Engineer: The surface we cover is mainly one helix, a neighboring strand and the chain end of a bacterial DUF5615 domain-containing protein.

The target sequence is MEPSVRFYTDEHISHAVAIYLRQRGVDVVTAVDAGLLGAIDEAHLSYAWKHRRVLVTRDSDFLGLNAAGHKHAGIAFVPRAISIGAVLRGLLIIHTVYSAREMRGRVEFVT

The 68-residue minibinder starts as SEEEAEEAERKDRARLKELFQAFNSALRNGEKPSPELLEEAEKLYRTVKNPELKEAVFFLYQKFAAFR

Structure prediction before any mutation:
Amino acid sequence: MEPSVRFYTDEHISHAVAIYLRQRGVDVVTAVDAGLLGAIDEAHLSYAWKHRRVLVTRDSDFLGLNAAGHKHAGIAFVPRAISIGAVLRGLLIIHTVYSAREMRGRVEFVT
Amino acid sequence: SEEEAEEAERKDRARLKELFQAFNSALRNGEKPSPELLEEAEKLYRTVKNPELKEAVFFLYQKFAAFR
């Protein structure tokens, strides 16, 4: 049995994304839920890694942390210029096509 | 049979993943997704039976259409 993708959204991702994903049965934790509002990037990445969650973020600094060799359970990078609907559809595609294992160490773009 | 349905679902999921990755690769290279990718997404939509997969294929098709 392949474990399903679970998400962690940083504080720059609209809370509405988490609400809609949860309504679709997707396991999502937000920075508010984790008590990490205002935390440095490494704390967000560390939390997501520890809890085996794909980090959903608009912050390109996380792409830099990936390039520097920091471990993570997956990064779903959200460009600034797309609608909440496009974010939701892209995350649902990721949840549908990847297992949690396949996302480990992977950067995927939400377009 | 149940076994045949599970195998078909696995194949459909793998194909959707391939199309999704190809779409993202094209866009990261500054390219429009090829008409072939759009045709393949439409073809998959017509044959996929699992409702969750069918919805995800539809979402991908919509993304293709937005970048034409």
């Amino acid at each position: 049995m392949e474990p399903s993708v679970r998400f962690y959204t940083d504080e720059h991702i609209s809370h509405a994304v988490a609400i809609y994903l949860r309504q679709r049965g997707v396991d999502v934790v937000t920075a508010v839920d984790a008590g990490l509002l205002g935390a440095i990037d490494e704390a967000h990445l560390s939390y997501a890694w520890k809890h085996r969650r794909v980090l959903v973020t608009r912050d390109s600094d996380f792409l830099g942390l990936n390039a520097a060799g920091h471990k993570h359970a997956g990064i779903a990078f959200v460009p600034r210029a797309i609608s909440i609907g496009a974010v939701l559809r892209g995350l649902l595609i990721i949840h549908t096509v990847y297992s949690a294992r396949e996302m480990r160490g992977r950067v995927e773009f939400v377009t | 049979s149940e076994e045949e349905a599970e195998e078909a679902e696995r194949k459909d999921r793998a194909r959707l993943k391939e199309l999704f990755q190809a779409f993202n690769s094209a866009l990261r290279n500054g390219e429009k997704p090829s008409p072939e990718l759009l045709e393949e997404a439409e073809k998959l939509y017509r044959t996929v039976k699992n409702p969750e997969l069918k919805e995800a294929v539809f979402f991908l098709y919509q993304k293709f259409a937005a970048f034409r």

Analyst: Binder helices 1 and 3 meet that surface, which mixes nonpolar side chains, including Ile93, Val97 and Tyr98, with charged ones, including Arg89, Glu102 and Glu108. Every structure and binding effect here is calculated, not measured. Each round mutates the template, meaning the best design so far, and is compared with it.

Engineer: What happens with F20L, F59Y and F67Y?

Analyst: Predicted binding is greatly reduced. On helix 1, binder Phe20 spans target Ile93, Ile94 and Tyr98, while leucine reaches only Ile93. On helix 3, binder Tyr59 keeps the old contacts and Tyr67 makes no steady ones. Lost packing at position 20 is a plausible cause.

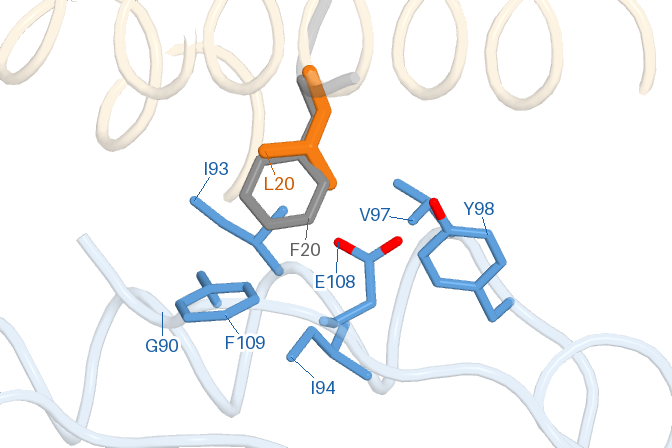
F20L is shown near target Ile93, Ile94 and Tyr98, with the old side chain gray, the new one orange and target residues blue. Here and below, any dashes link polar atoms that lie close in one sampled model; the description keeps to bonds found in a majority of the models.

Engineer: How about N24Y, E52S and K63Y?

Analyst: They are strongly disfavored by the calculation, which finds no reliable binding arrangement. In the template, binder Asn24 hydrogen-bonds to target Glu108, Phe109 and Thr111, and binder Lys63 to the target backbone at Ala86 and Thr111. Binder Glu52 is peripheral. Two bulky rings may crowd the target's chain end.

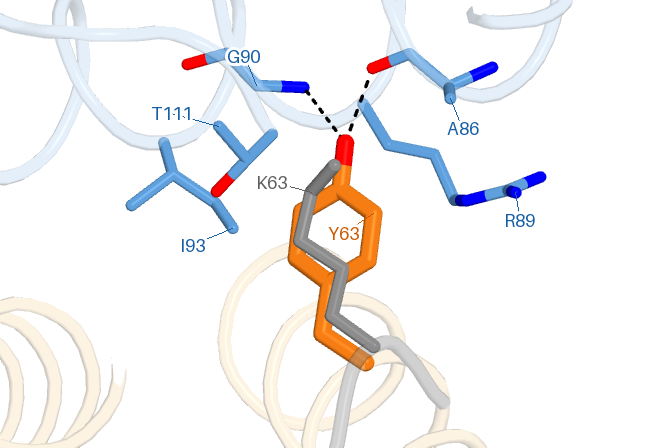
K63Y is shown beside target Ala86, Arg89 and Thr111.

Engineer: And R13L, L53M and F67Y?

Analyst: The set is predicted to be neutral, so the template stays. Binder Arg13, on helix 1, hydrogen-bonds to the backbone of target Thr96; leucine instead rests against target Val97, perhaps an even trade. Binder Met53, like the leucine before it, only grazes target Thr96.

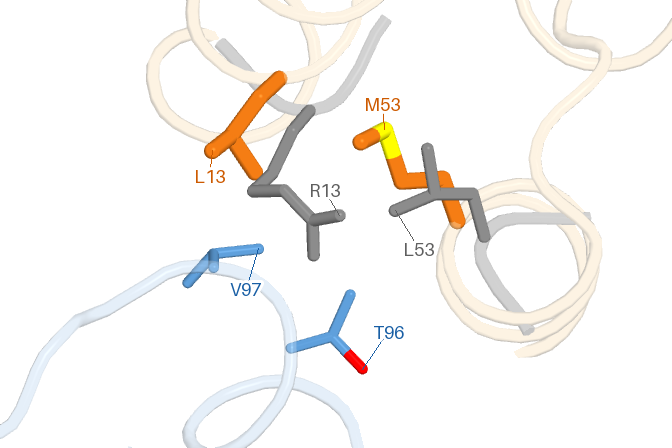
R13L and L53M are shown with target Thr96 and Val97.

Engineer: What do R28K and F59R do?

Analyst: The pair is computed to be very unfavorable. Binder Arg28 lies against target Phe109, a contact lysine loses. Binder Arg59 retains phenylalanine's contacts with target Arg89, Leu92 and Ile93, but brings positive charge close to target Arg24, so repulsion may contribute.

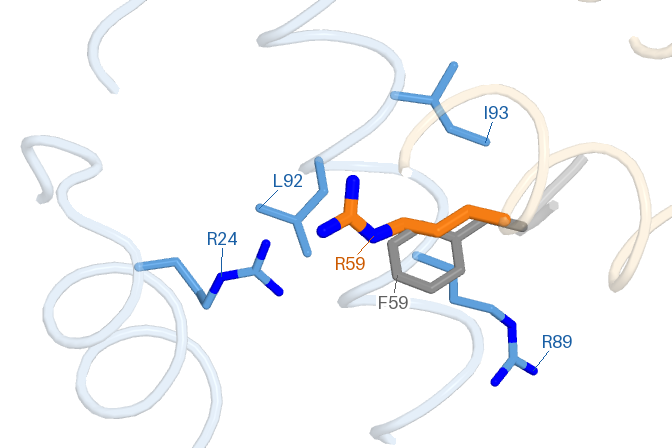
F59R is shown among target Arg24, Arg89, Leu92 and Ile93.

Engineer: What about L16A with F67Y?

Analyst: Predicted binding is improved, and both mutations enter the template. Binder Ala16, on helix 1, gives up most of leucine's contact with target Val97, and Tyr67 stays off the interface. Meanwhile, binder Leu53 and Ala56 settle against target Thr96 and Ile93, respectively. The smaller residue may let helix 3 sit closer.

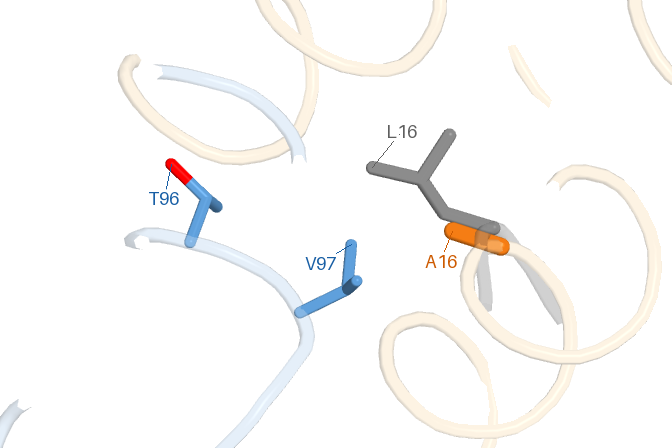
L16A is shown next to target Thr96 and Val97.

Engineer: How do K17E, Q21G and E52D fare?

Analyst: They are predicted to be highly deleterious, leaving no dependable model of the complex. Binder Lys17 normally lies across target Val97 and Tyr98 and forms a salt bridge with target Glu102, which glutamate would probably repel. Glycine cannot make binder Gln21's hydrogen bond to target Tyr98, and it tends to destabilize helices.

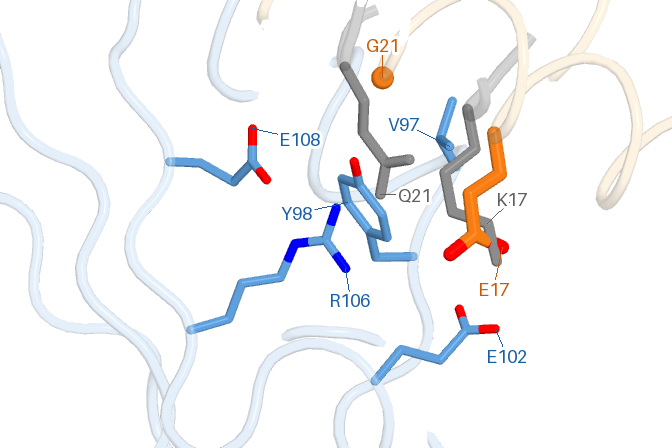
K17E and Q21G are shown with target Val97, Tyr98 and Glu102.

Engineer: Suppose we make F20W, N24V and A41I.

Analyst: That combination is favored by the calculation and becomes the template. Binder Trp20 keeps phenylalanine's packing and adds a hydrogen bond to target Glu108, which its ring NH can donate. Binder Val24 loses asparagine's hydrogen bonds, and Ile41, on helix 2, has no steady target contact. Tryptophan may take over asparagine's polar role, though no mutation is isolated.

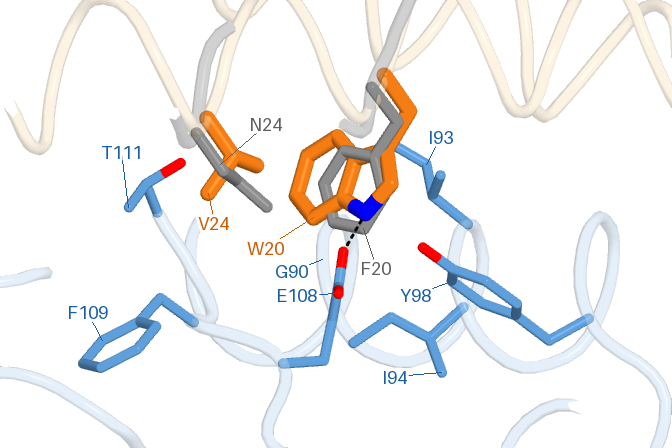
F20W and N24V are shown against target Ile93, Tyr98, Glu108 and Phe109.

Engineer: Next, K43A and F59D?

Analyst: Predicted binding is sharply reduced. Binder position 43, on helix 2, is off the interface either way. Binder Asp59 still meets target Arg89 and Ile93 but loses Leu92. Despite the nearby arginines, a short, charged side chain seems a poor replacement for the nonpolar ring.

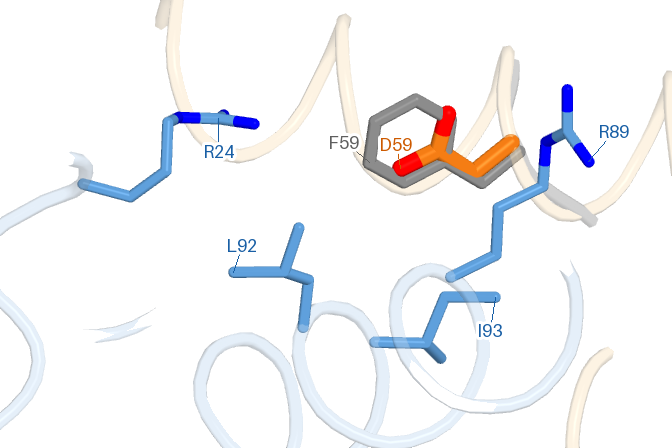
F59D is shown near target Arg89, Leu92 and Ile93.

Engineer: And F59D alongside E52T?

Analyst: This too is computed to be strongly unfavorable. Binder position 52, at the edge of helix 3, merely brushes target Thr96 before and after. Binder Asp59 again misses target Leu92, making the shared mutation the likelier cause.

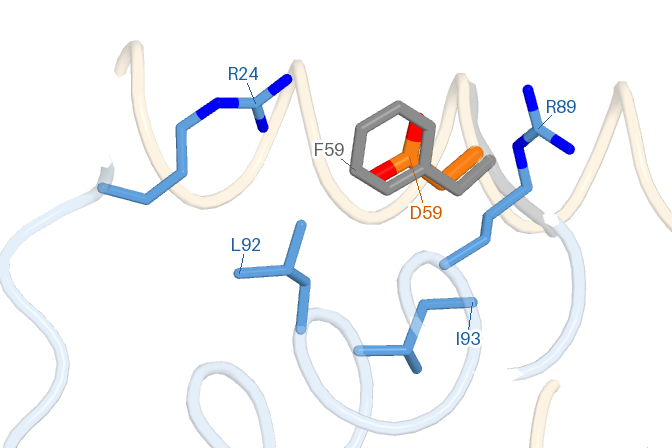
F59D is shown with target Arg24, Arg89 and Leu92.

Engineer: What comes of R28Q and L53S?

Analyst: Predicted binding is essentially unchanged, and neither is kept. Binder Gln28 preserves the contact with target Phe109, suggesting that charge is optional there. Binder Ser53 loses most of leucine's contact with target Thr96, at little apparent cost.

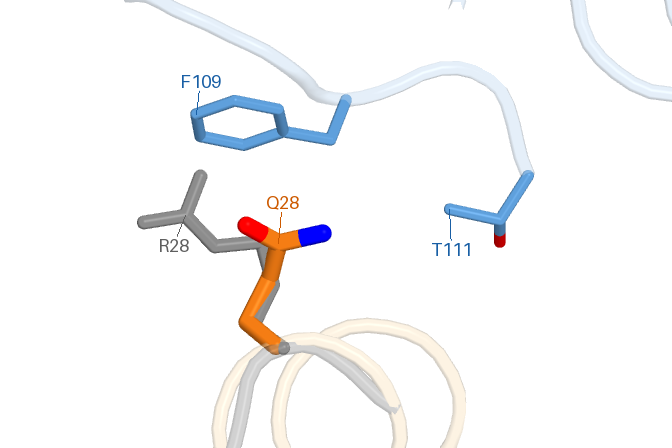
R28Q is shown beside target Phe109 and Thr111.

Engineer: How about A5R, L27V and F59D?

Analyst: The calculation disfavors them. On helix 1, binder Arg5 has no steady target contact, and Val27 keeps leucine's contact with target Thr111. Binder Asp59 loses target Leu92, while binder Ala56 and Lys63 slip off target Ile93. The contacts don't explain why this loss is milder than in the earlier aspartate rounds.

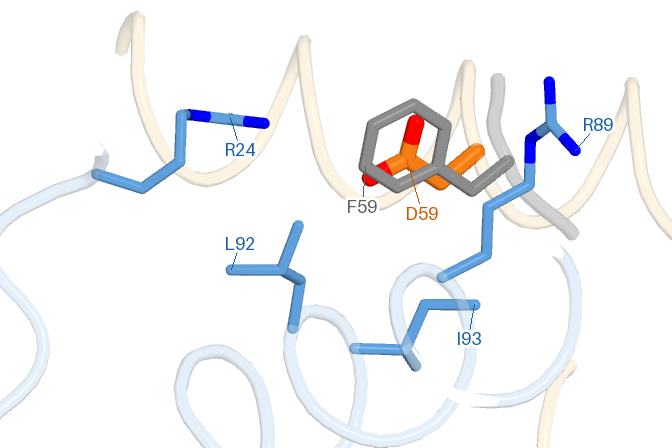
F59D is shown among target Arg89, Leu92 and Ile93.

Engineer: What about K17M, L53Y and K63S?

Analyst: They are predicted to be severely deleterious, and the binder's placement becomes uncertain. Methionine cannot form binder Lys17's salt bridge with target Glu102. Serine is probably too short to replace binder Lys63 along target Arg89, Ile93 and Thr111, while binder Tyr53 adds bulk by target Thr96. Any of these could contribute.

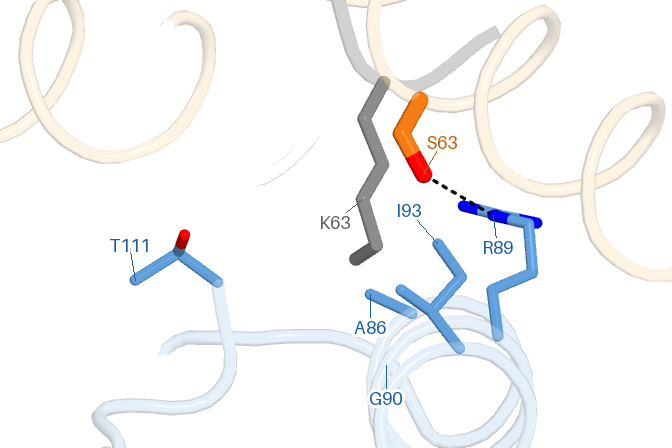
K63S is shown with target Ala86, Arg89, Ile93 and Thr111.

Engineer: And E52Q, F59I and K63L?

Analyst: Predicted binding is reduced by a wide margin. Binder Ile59 loses target Leu92, and binder Leu63 gives up lysine's hydrogen bonds and touches only target Arg89. Binder Gln52 remains peripheral. With binder Ala56 also leaving target Ile93, helix 3 appears less well seated.

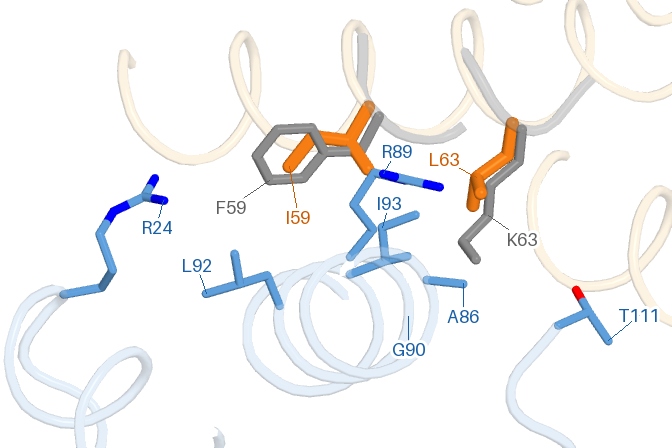
K63L and F59I are shown near target Arg89, Leu92, Ile93 and Thr111.

Engineer: What do E52G, L53K and F59K give?

Analyst: The trio is heavily disfavored by the calculation, with no trustworthy bound structure. Binder Lys59 would replace the ring on target Leu92 and Ile93 with a positive charge near two target arginines. Binder Gly52 may loosen helix 3, and Lys53 puts charge where leucine met target Thr96.

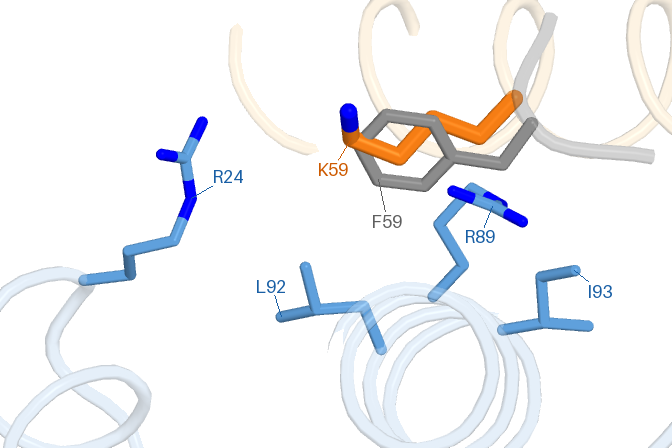
F59K is shown with target Arg24, Arg89, Leu92 and Ile93.

Engineer: How do K17Y, L27H and L53T turn out?

Analyst: They are computed to be very unfavorable, and no clear docking emerges. Binder His27 and Thr53 put more polar groups where leucines met target Thr111 and Thr96. Every replacement of binder Lys17 so far removes its charge pairing with target Glu102 and accompanies a large loss, though always alongside other mutations.

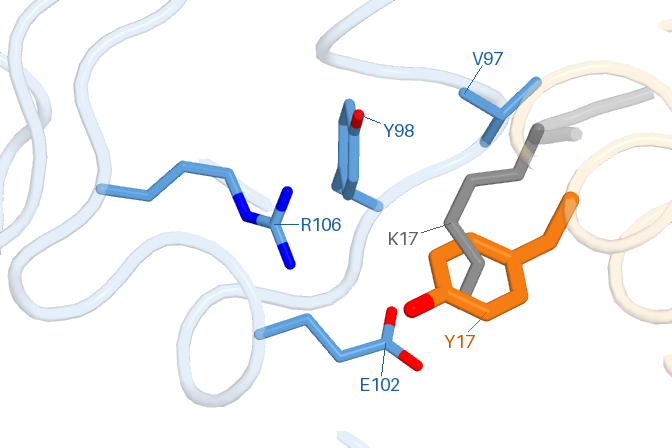
K17Y is shown beside target Val97, Tyr98 and Glu102.

Engineer: Consider W20M, R28F and L60S.

Analyst: Predicted binding is drastically reduced, without a convincing bound arrangement. Methionine lacks binder Trp20's broad ring and its hydrogen bond to target Glu108. Binder Phe28 changes the partner of target Phe109. Binder Leu60 only skims target Ile93, but serine there might weaken the binder's own packing.

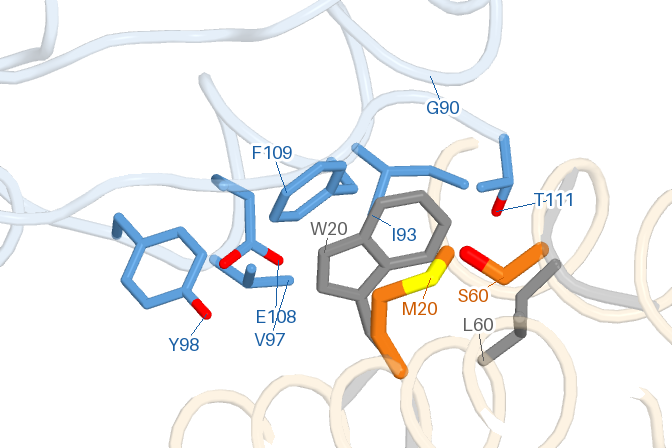
W20M and L60S, laid onto the earlier design's pose, are shown with target Ile93, Tyr98 and Glu108.

Engineer: What about W20F with F59A?

Analyst: The pair is predicted to be deleterious. Binder Phe20 keeps the packing but loses the hydrogen bond to target Glu108, and binder Ala59 cannot reach target Leu92. New contacts from binder Leu60 and Gln62, to target Ile93 and Arg89 respectively, may cushion the loss.

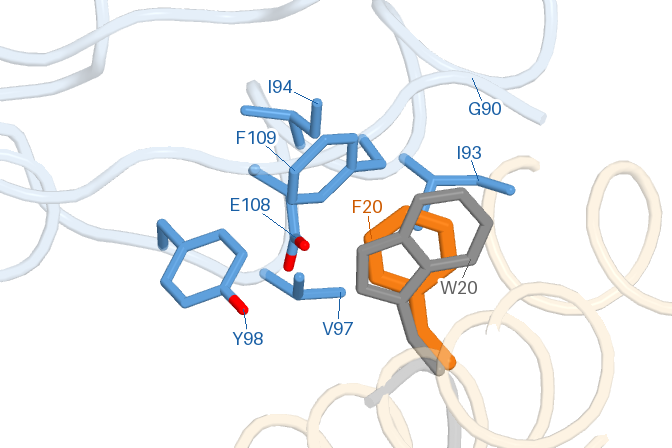
W20F is shown near target Ile93, Ile94, Tyr98 and Glu108.

Engineer: And K11R, E52T and K63L?

Analyst: These are predicted to be beneficial, and all three are kept. Binder Arg11 is off the interface and Thr52 is marginal. Binder Leu63 gives up lysine's hydrogen bonds but nestles against target Ala86, Arg89 and Thr111. Binder Trp20, Phe23 and Val24 gain packing on target Gly90, Thr111 and Phe109, respectively. Unlike in the earlier K63L round, binder Phe59 is intact, so leucine may need that neighbor to fit well.

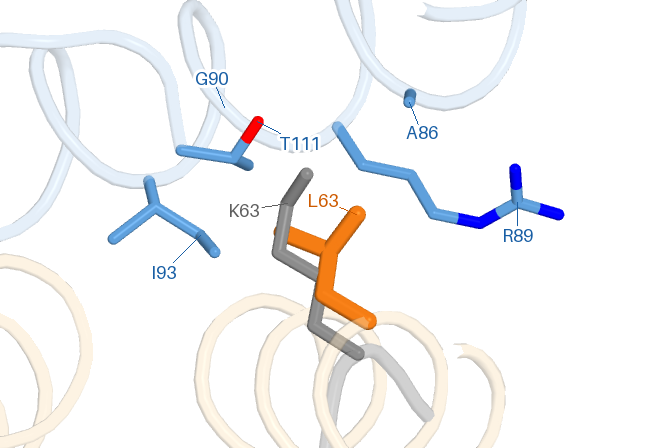
K63L is shown with target Ala86, Arg89 and Thr111.

Engineer: Which design comes out best overall?

Analyst: That latest template, carrying K11R, L16A, F20W, N24V, A41I, E52T, K63L and F67Y. Its predicted binding is greatly improved over the start, and its interface is modelled with confidence.

Its sequence is SEEEAEEAERRDRARAKELWQAFVSALRNGEKPSPELLEEIEKLYRTVKNPTLKEAVFFLYQLFAAYR

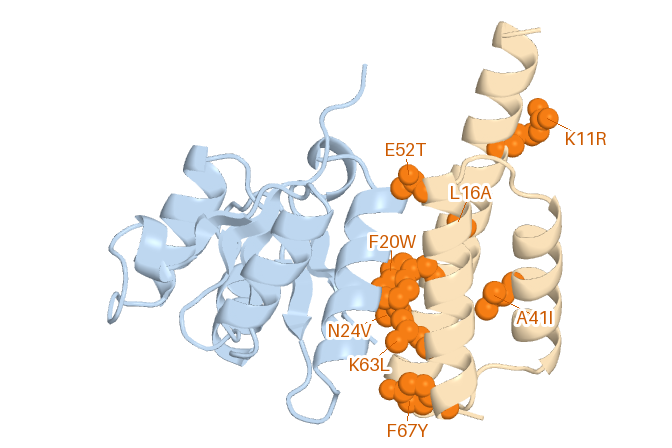
The whole final complex is shown with the target pale blue, the binder pale orange and side chains that differ from the start as orange spheres.

Engineer: So what does this target want from a binder?

Analyst: The predictions favor two aromatic anchors around target Ile93. At binder position 20, tryptophan covers target Ile94 and Tyr98 and hydrogen-bonds to Glu108. At binder position 59, phenylalanine spans target Arg89 and Leu92. Around them, the predictions favor binder Lys17 paired with target Glu102, binder Gln21 hydrogen-bonded to target Tyr98, a small residue at binder position 16, and nonpolar binder Val24, Leu27 and Leu63 near the target's chain end. Binder positions 13, 28 and 53 look more tolerant.

Because mutations come in groups, individual preferences remain inferences. The calculations argue against shrinking either anchor, putting either charge at binder position 59, removing binder Lys17's positive charge, or placing tyrosines at binder positions 24 and 63 together.